User: The target is a bacterial adenylyl-sulfate kinase.

Target sequence: MNVKSTNISWHRALVDREMREKLLGQNGILIWFTGLSGSGKSTIASELEMRLYNMGRLTYLLDGDNVRHGLNSNLGFTKEDRIENIRRTAEVCKLFVDSGIITISTFISPFKDDRDKVRKLLGKDFVEVYVDCPLEVCESRDPKGIYKKARNGEIKDFTGVDSPYEVPDNPEIVVSTNLDTVQQCVNKILDFLSCKVQE

Starting nanobody, numbered sequentially along the chain: EVQLVESGGGLVQAGGSLGLSCSASGLISPDSAMGWYRQAPGKQREFVARISAVLVPLYADTVKGRFTISRDNAKNTVYLQMNSLKPEDTAVYYCSSWKGILDDYWGQGTLVTVSS

A model of the two together, with the target as the first chain:
């Protein structure tokens, strides 16, 4: 990792992750949704968040569009900016997970190398959810009108149109929004979380 | 083997009070959270309250201000004091204990009936 700043050192706090998790009565984890725009990532993530809230769990959802209104407001949609968007967001997710928060992230995150860096950063705390939805179905839904803009040339380097999406090799979970209901997809994620061993 | 045993359920008039307890037999992780859920007839099980191993409580909005959760770590026992009871509080109340993401252990439940 390239650190631009000089004369900085790492400081260890007296309150560590184990103490924060004991205080909260839960363990932190990152649930990272990946998939095409219009695939249903945000819908499934919002329902998952509500279900966990109704189970008395503290969650935080980091939506790919929402972070661009603040944290990432200086980033556009070039390849370089999309890479930095994911990198910066992953570092924030790590802080939330270290705080004991069940962290949910909804980013297209089309490139395997970028997702692999997030996986390396979060280690055992990383749960990749691939939201599998064929491009033609995502485009027919087009909830933001964004595919229409991409086809018209108003948006360049749009994933699935003039930029690729690289399907994950080994996601922990695959959900199929063209085949299953939102509740079925969420139940699959909750079933995985019930089986996951925590230390 | 860990078993959670609820007690204190019964019939109570609306506006009344009732105390539930849940004792854990066997070895529970000292870091475990403990809590209460309830299930009314024909409805899904819902969260009521939980308390962390360091005694930090959390309440569902529907019970906040009326219910109080407490815990005796030496006895591995969690308590739920229910005041100002309403007919809609009628349910089977389940004790639960967990350390990780989702609940590890569940009791068999105790019935609370609030008559109008």
């Amino acid at each position: 990792m390239n650190v631009k700043s000089t004369n900085i050192s790492w400081h260890r706090a007296l309150v560590d992750r184990e103490m924060r998790e004991k205080l909260l009565g839960q363990n932190g984890i990152l649930i990272w949704f990946t998939g095409l725009s219009g695939s249903g990532k945000s819908t499934i993530a919002s329902e998952l968040e509500m279900r966990l809230y109704n189970m008395g769990r503290l969650t935080y959802l980091l939506d790919g569009d929402n972070v661009r209104h603040g944290l990432n407001s200086n980033l556009g949609f070039t390849k370089e900016d999309r890479i930095e968007n994911i990198r910066r967001t992953a570092e924030v997710c790590k802080l939330f997970v270290d705080s004991g928060i069940i962290t949910i992230s909804t980013f297209i995150s089309p490139f395997k190398d970028d997702r692999d860096k997030v996986r390396k950063l979060l280690g055992k705390d990383f749960v990749e959810v691939y939201v599998d939805c064929p491009l033609e179905v995502c485009e027919s839904r087009d909830p933001k009108g964004i595919y229409k803009k991409a086809r018209n040339g108003e948006i360049k380097d749009f994933t699935g149109v003039d930029s690729p999406y690289e399907v994950p090799d080994n996601p922990e979970i695959v959900v199929s929004t063209n085949l299953d209901t939102v509740q079925q997809c969420v139940n699959k994620i909750l079933d995985f979380l019930s089986c996951k061993v925590q230390e | 083997e860990v078993q959670l045993v609820e007690s204190g359920g019964g019939l109570v008039q609306a506006g009344g009070s009732l105390g539930l307890s849940c004792s854990a037999s066997g070895l529970i992780s000292p870091d475990s959270a403990m809590g209460w859920y309830r299930q009314a007839p024909g409805k899904q099980r819902e969260f009521v309250a939980r308390i962390s191993a360091v005694l930090v409580p959390l309440y569902a909005d529907t019970v906040k201000g009326r219910f109080t959760i407490s815990r005796d770590n030496a006895k591995n026992t969690v308590y739920l004091q229910m005041n100002s009871l309403k007919p809609e509080d009628t349910a089977v109340y389940y004790c639960s204990s967990w350390k990780g993401i989702l609940d590890d252990y569940w009791g068999q439940g105790t019935l609370v009936t609030v008559s109008s």

Model: The structures and binding effects discussed here are computed, so they are presumably reasonable estimates, but none is a measurement.

User: The first mutation is Ile101Tyr, in the binder's CDR3. The isoleucine packs against the target's Asn27, Ile29, Ile102 and Leu193, and its backbone hydrogen-bonds to the target's Arg57. What does tyrosine do?

Model: It is predicted to strengthen binding, and this design becomes the incumbent. Tyr101 keeps the contacts with Asn27, Ile29 and Arg57, but trades the target's Ile102 and Leu193 for Lys196 and Gln198. The binder's Lys99 also gains a backbone hydrogen bond to Asn27. A large ring with a polar tip probably suits this spot, where a hydrophobic strand residue lies near polar loops.

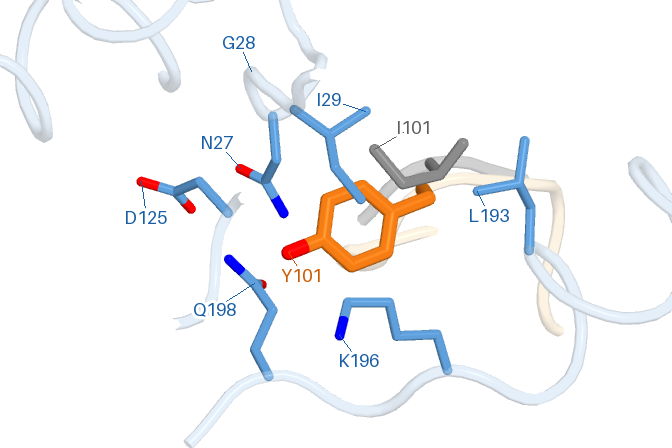
Ile101Tyr near the target's Asn27, Ile29, Leu193, Lys196 and Gln198, with the old side chain gray, the new one orange and target residues blue. These views use one predicted model apiece and draw its polar contacts as dashes; the text follows the consensus of the predictions, so the two can differ.

User: Next door, the binder's Leu102 rests against the target's helical residues Met55, Leu190, Leu193 and Ser194. How does Leu102Ile fare?

Model: Computed binding goes up, so the incumbent now carries both Tyr101 and Ile102. The isoleucine touches the same residues, so the contacts alone do not explain the gain. Branching closer to the backbone may fit this largely hydrophobic patch better.

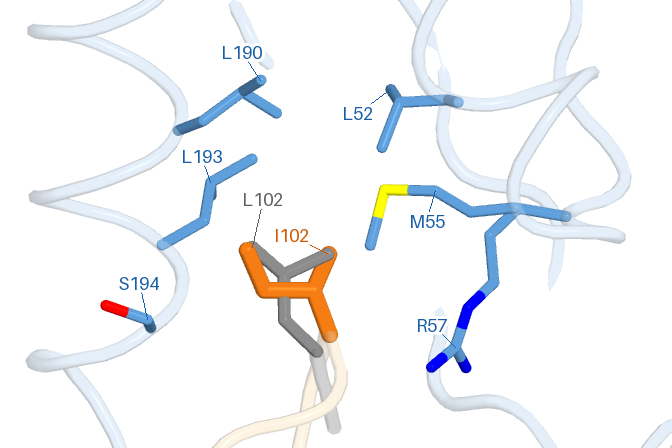
Leu102Ile among the target's Met55, Leu190, Leu193 and Ser194.

User: What about Val56Ala together with Gly100Arg? The binder's Val56, in CDR2, packs against the target's Leu23, while Gly100, in CDR3, only grazes the target's Asn27.

Model: The pair is predicted to weaken binding sharply, and the incumbent stays. The binder has no reliable placement, so there are no new contacts to describe. Either lost packing or added bulk could be responsible, and this design cannot separate them.

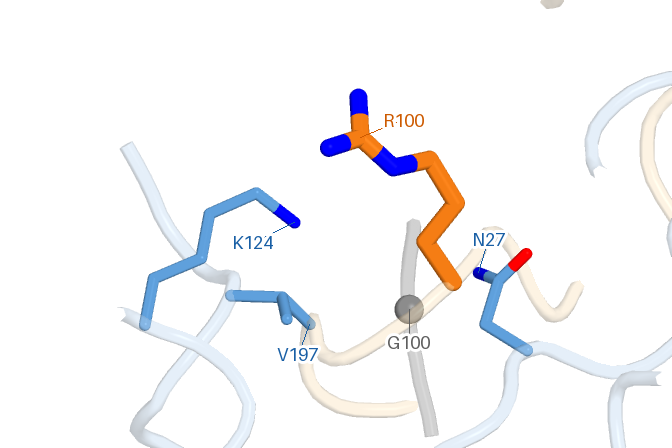
Gly100Arg near the target's Asn27 and Val197, with the variant superimposed on the incumbent's pose.

User: In the binder's CDR1, Ala33 sits against Gly25 in a target loop. What happens with Ala33Asn?

Model: Computed binding is essentially unchanged, and alanine is retained. Asn33 still packs on Gly25 and adds a hydrogen bond to its backbone. That bond may only repay the cost of taking the amide away from water.

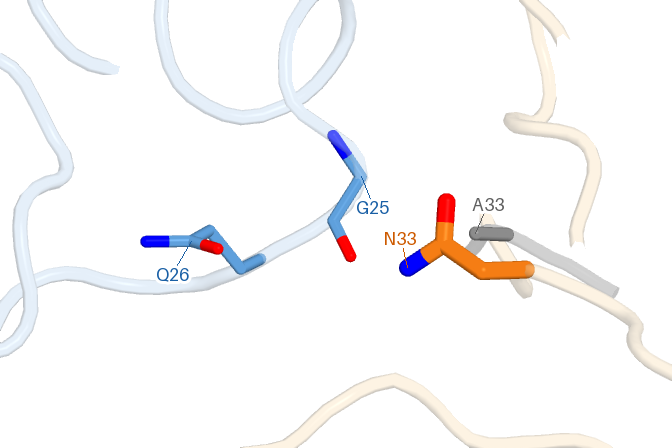
Ala33Asn beside the target's Gly25 and Gln26.

User: And Val56Ala alone, shortening the binder side chain that touches the target's Leu23?

Model: It is far inferior by the score and is not kept. The predicted complex again has no dependable arrangement, so this mutation is enough to produce a loss like that of the pair. Alanine probably cannot reach across to Leu23 as valine does, which suggests that this small hydrophobic contact helps anchor CDR2.

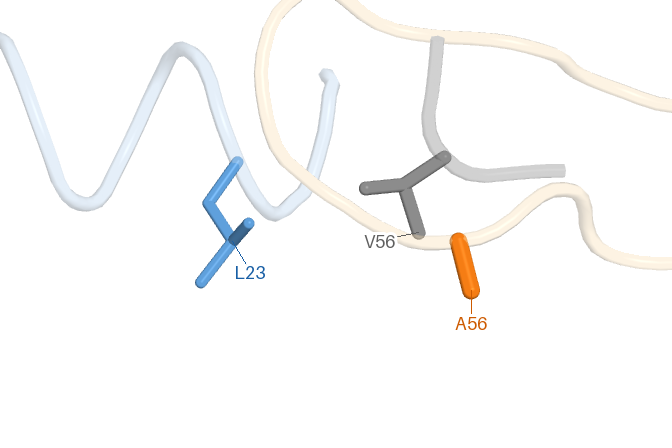
Val56Ala next to the target's Leu23, with the variant superimposed on the incumbent's pose.

User: In the incumbent, Tyr101 packs against the target's Asn27, Ile29 and Lys196, with its backbone bonded to Arg57. What does Tyr101Met do?

Model: Computed binding drops steeply, so tyrosine remains. Met101 lies against the target's Ile29, Ile102, Leu193 and Val197, and loses Asn27, Lys196 and the backbone bond to Arg57. Both isoleucine and tyrosine preserve that bond. The flexible methionine may settle into the hydrophobic patch in a way that pulls the loop out of position.

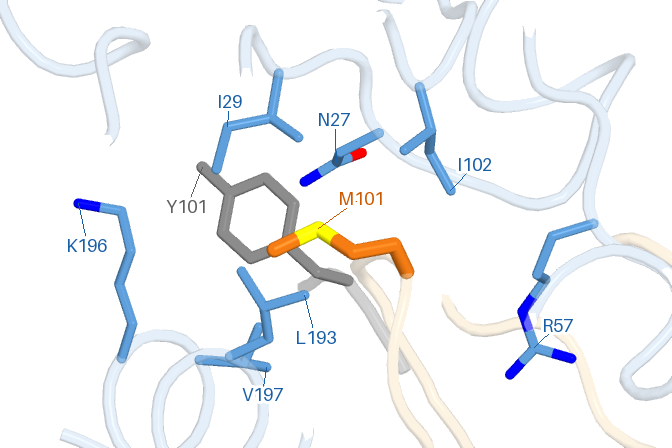
Tyr101Met amid the target's Asn27, Ile29, Arg57, Ile102, Leu193, Lys196 and Val197.

User: Now take Ala53Ser with Asp103Asn. The binder's Ala53, in CDR2, hardly meets the target's Lys22, and Asp103, in CDR3, forms a salt bridge with the target's Arg57. What is the result?

Model: This design is superior by the score, and both mutations join the incumbent. Ser53 is just as marginal a contact, while Asn103 replaces the salt bridge with a hydrogen bond to Arg57. In the binder's framework, Tyr37 gains packing against the target's Met55, and Leu58 loses its contact with the target's Gly56. A neutral partner for Arg57 seems sufficient, but neither mutation can be credited separately.

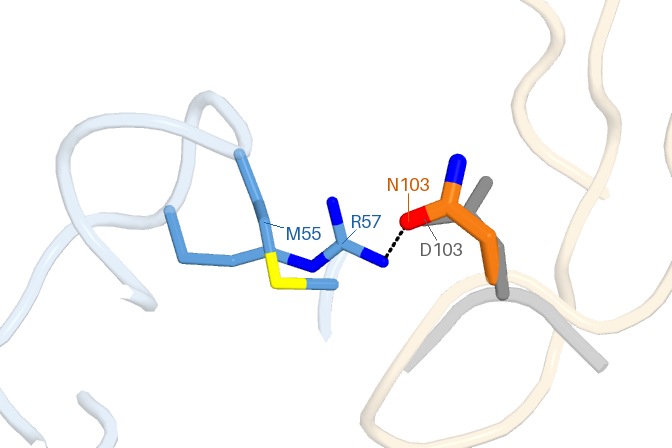
Asp103Asn near the target's Met55 and Arg57.

User: How about Asn103Ser, at the binder residue that now hydrogen-bonds to the target's Arg57?

Model: That is predicted to weaken binding, so asparagine stays. Ser103 makes only glancing contact with Arg57, and the binder's Val56 also loses its packing against the target's Leu23. Aspartate and asparagine both reach the arginine, whereas serine is probably too short.

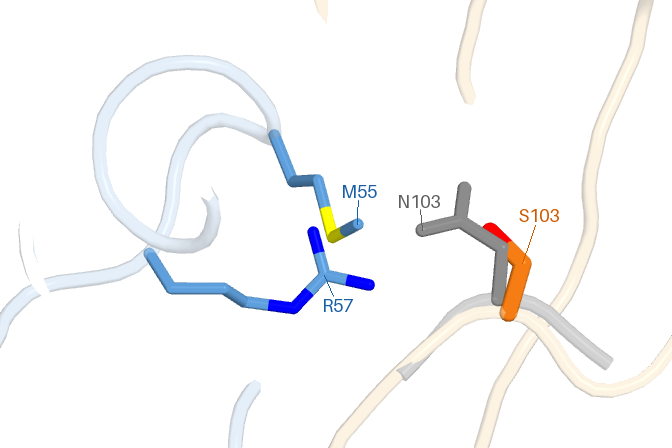
Asn103Ser near the target's Met55 and Arg57.

User: The incumbent's Val56 still touches the target's Leu23. What does Val56Ala do now that Ser53 and Asn103 are present?

Model: Computed binding falls a long way, with no trustworthy pose, and valine is retained. The newer mutations apparently do not compensate for trimming the side chain that meets Leu23.

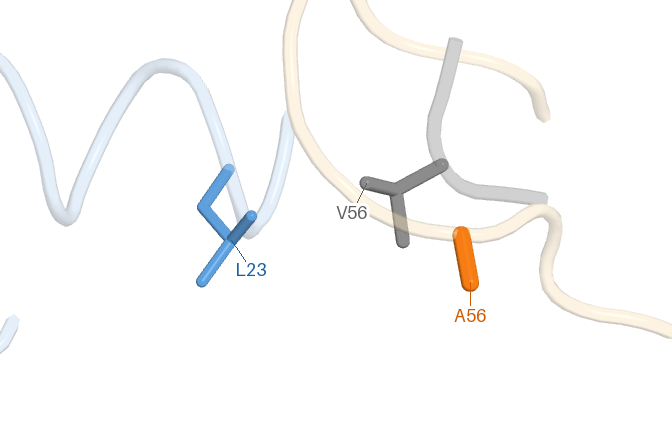
Val56Ala and the target's Leu23, with the variant overlaid on the incumbent's pose.

User: What about Gly100Arg by itself, where the binder's glycine just brushes the target's Asn27?

Model: It is about level with the incumbent by the score and is not adopted. Arg100 packs against Asn27, and their backbones form a hydrogen bond. The binder's Tyr101 picks up contact with the target's Leu193, but the binder's Lys99 loses its backbone bond to Asn27. The loop seems to exchange one hold on Asn27 for another, with little net effect.

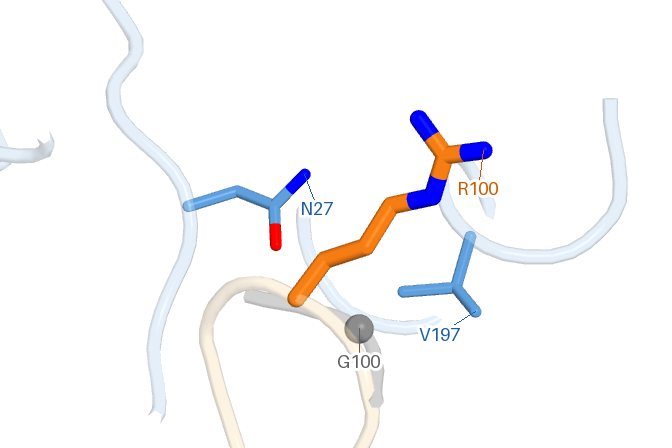
Gly100Arg beside the target's Asn27 and Val197.

User: The binder's Ser29, in CDR1, has no persistent contact with the target. Does Ser29Asp change anything?

Model: Predicted binding stays about the same, and so does the incumbent. Asp29 makes no lasting contact either, so the added charge probably just faces solvent.

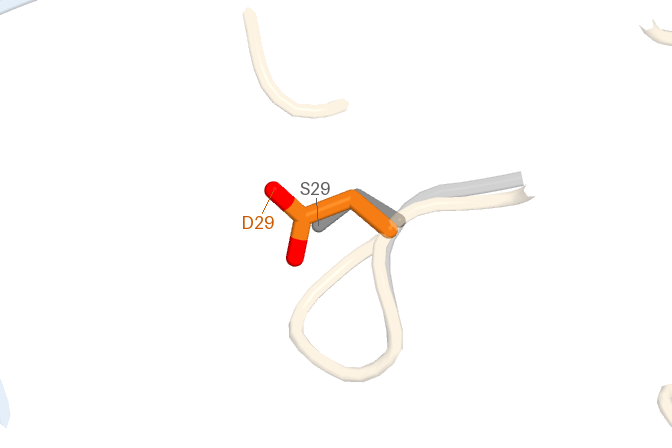
Ser29Asp, with no target residue close enough to be drawn.

User: Suppose Val56Ala and Gly100Arg go together into this incumbent, replacing the valine against the target's Leu23 and the glycine at the edge of its Asn27. What follows?

Model: The design is greatly inferior by the score, and neither mutation is kept. Its placement on the target is uncertain. On this same incumbent, Gly100Arg alone is neutral and Val56Ala alone causes a large predicted loss, so the alanine is the likely cause.

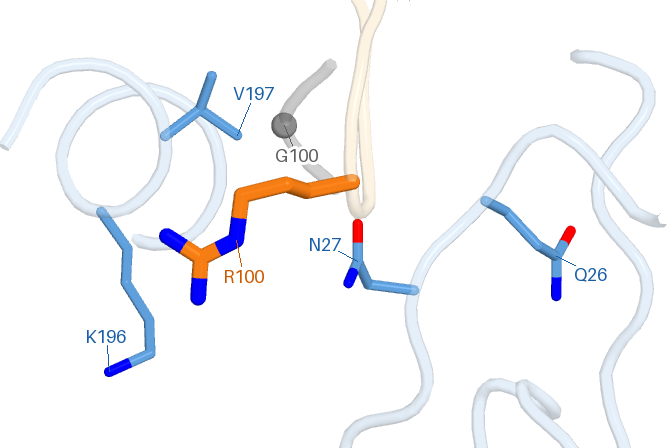
Gly100Arg near the target's Gln26, Asn27, Lys196 and Val197.

User: What is the effect of Tyr101Asp? The binder's tyrosine lies against the target's Asn27, Ile29 and Lys196, and its backbone bonds to Arg57.

Model: It is predicted to weaken binding severely, so Tyr101 stays. No convincing pose emerges. Aspartate likely gives up the ring's broad packing while placing a charge beside the hydrophobic Ile29, and the nearby lysine and arginine do not appear to offset that.

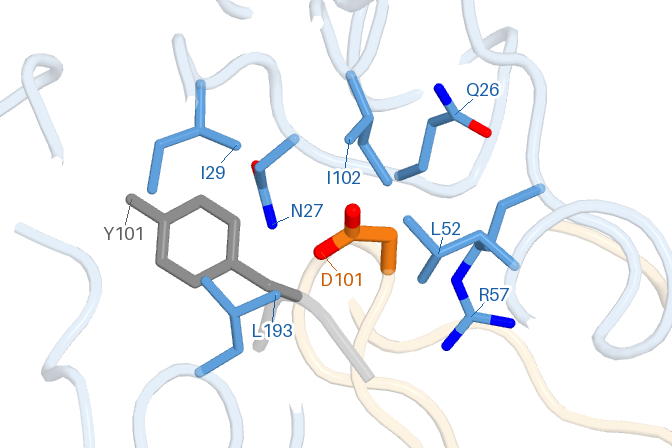
Tyr101Asp near the target's Asn27, Ile29, Arg57, Ile102 and Leu193, with the variant superimposed on the incumbent's pose.

User: In the incumbent's CDR2, Ser52 hydrogen-bonds to the backbone of the target's Lys22. How does Ser52Asp fare?

Model: Computed binding goes far down, and serine is retained. The binder's position cannot be assigned with confidence. Serine can donate a hydrogen bond to a backbone carbonyl, whereas a charged aspartate cannot and may be repelled by the carbonyls in this helical stretch.

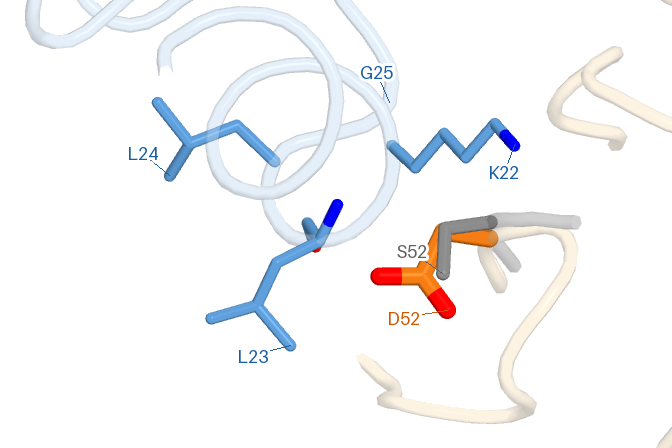
Ser52Asp beside the target's Lys22, Leu23, Leu24 and Gly25.

User: The binder's Arg50, also in CDR2, hydrogen-bonds to the backbone of the target's Leu24. What happens with Arg50Tyr?

Model: It is inferior by the score, so arginine stays. Tyr50 still bonds to the Leu24 backbone, while the backbone link to the target's Asn27 moves from the binder's Lys99 to Gly100. These contacts do not clearly explain the loss. Arginine's positive charge and flexibility may simply suit the backbone oxygen better.

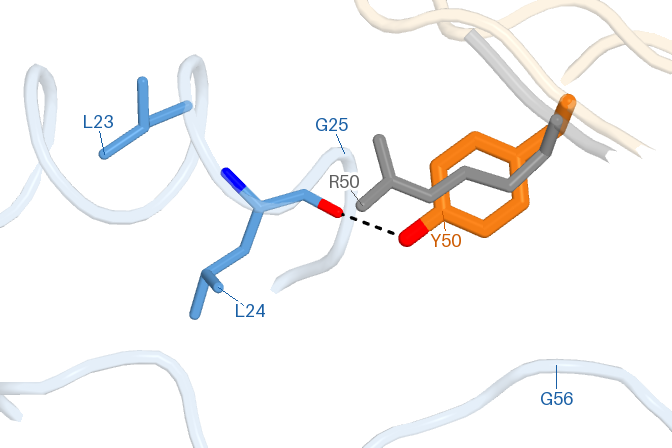
Arg50Tyr near the target's Leu23, Leu24, Gly25 and Gly56.

User: Which design is best overall?

Model: It is the incumbent carrying Ala53Ser, Ile101Tyr, Leu102Ile and Asp103Asn. Its computed binding is far above that of the starting nanobody, and its interface is predicted with confidence.

Final sequence: EVQLVESGGGLVQAGGSLGLSCSASGLISPDSAMGWYRQAPGKQREFVARISSVLVPLYADTVKGRFTISRDNAKNTVYLQMNSLKPEDTAVYYCSSWKGYINDYWGQGTLVTVSS

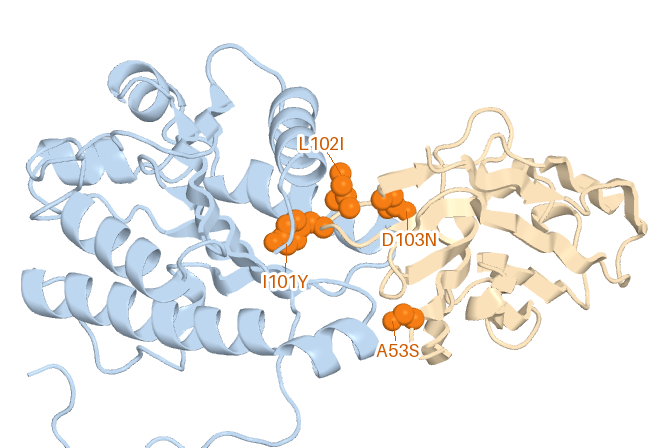
The whole final complex, with the target pale blue, the binder pale orange and side chains that differ from the start as orange spheres.

User: What does this target want from a binder?

Model: In CDR3, the predictions favor tyrosine at 101, packed against the target's Asn27, Ile29 and Lys196 with its backbone bonded to Arg57. They favor a branched hydrophobic residue at 102, isoleucine over leucine, for the target's Met55, Leu190 and Leu193. Position 103 seems to need a polar side chain long enough to reach Arg57, and it need not be charged.

In CDR2, they favor valine at 56 against the target's Leu23, with Arg50 and Ser52 hydrogen-bonding to the nearby target backbone. The binder's Asp31, Tyr37, Phe47, Val54 and Trp98 also contact the target, but their importance is untested. Binder positions 29, 33 and 100 tolerate the mutations tried without a predicted gain, so an extra hydrogen bond is not automatically an advantage.

The predictions argue against shortening the binder's Val56 or Asn103, placing aspartate at 52 or 101, and using methionine at 101 or tyrosine at 50.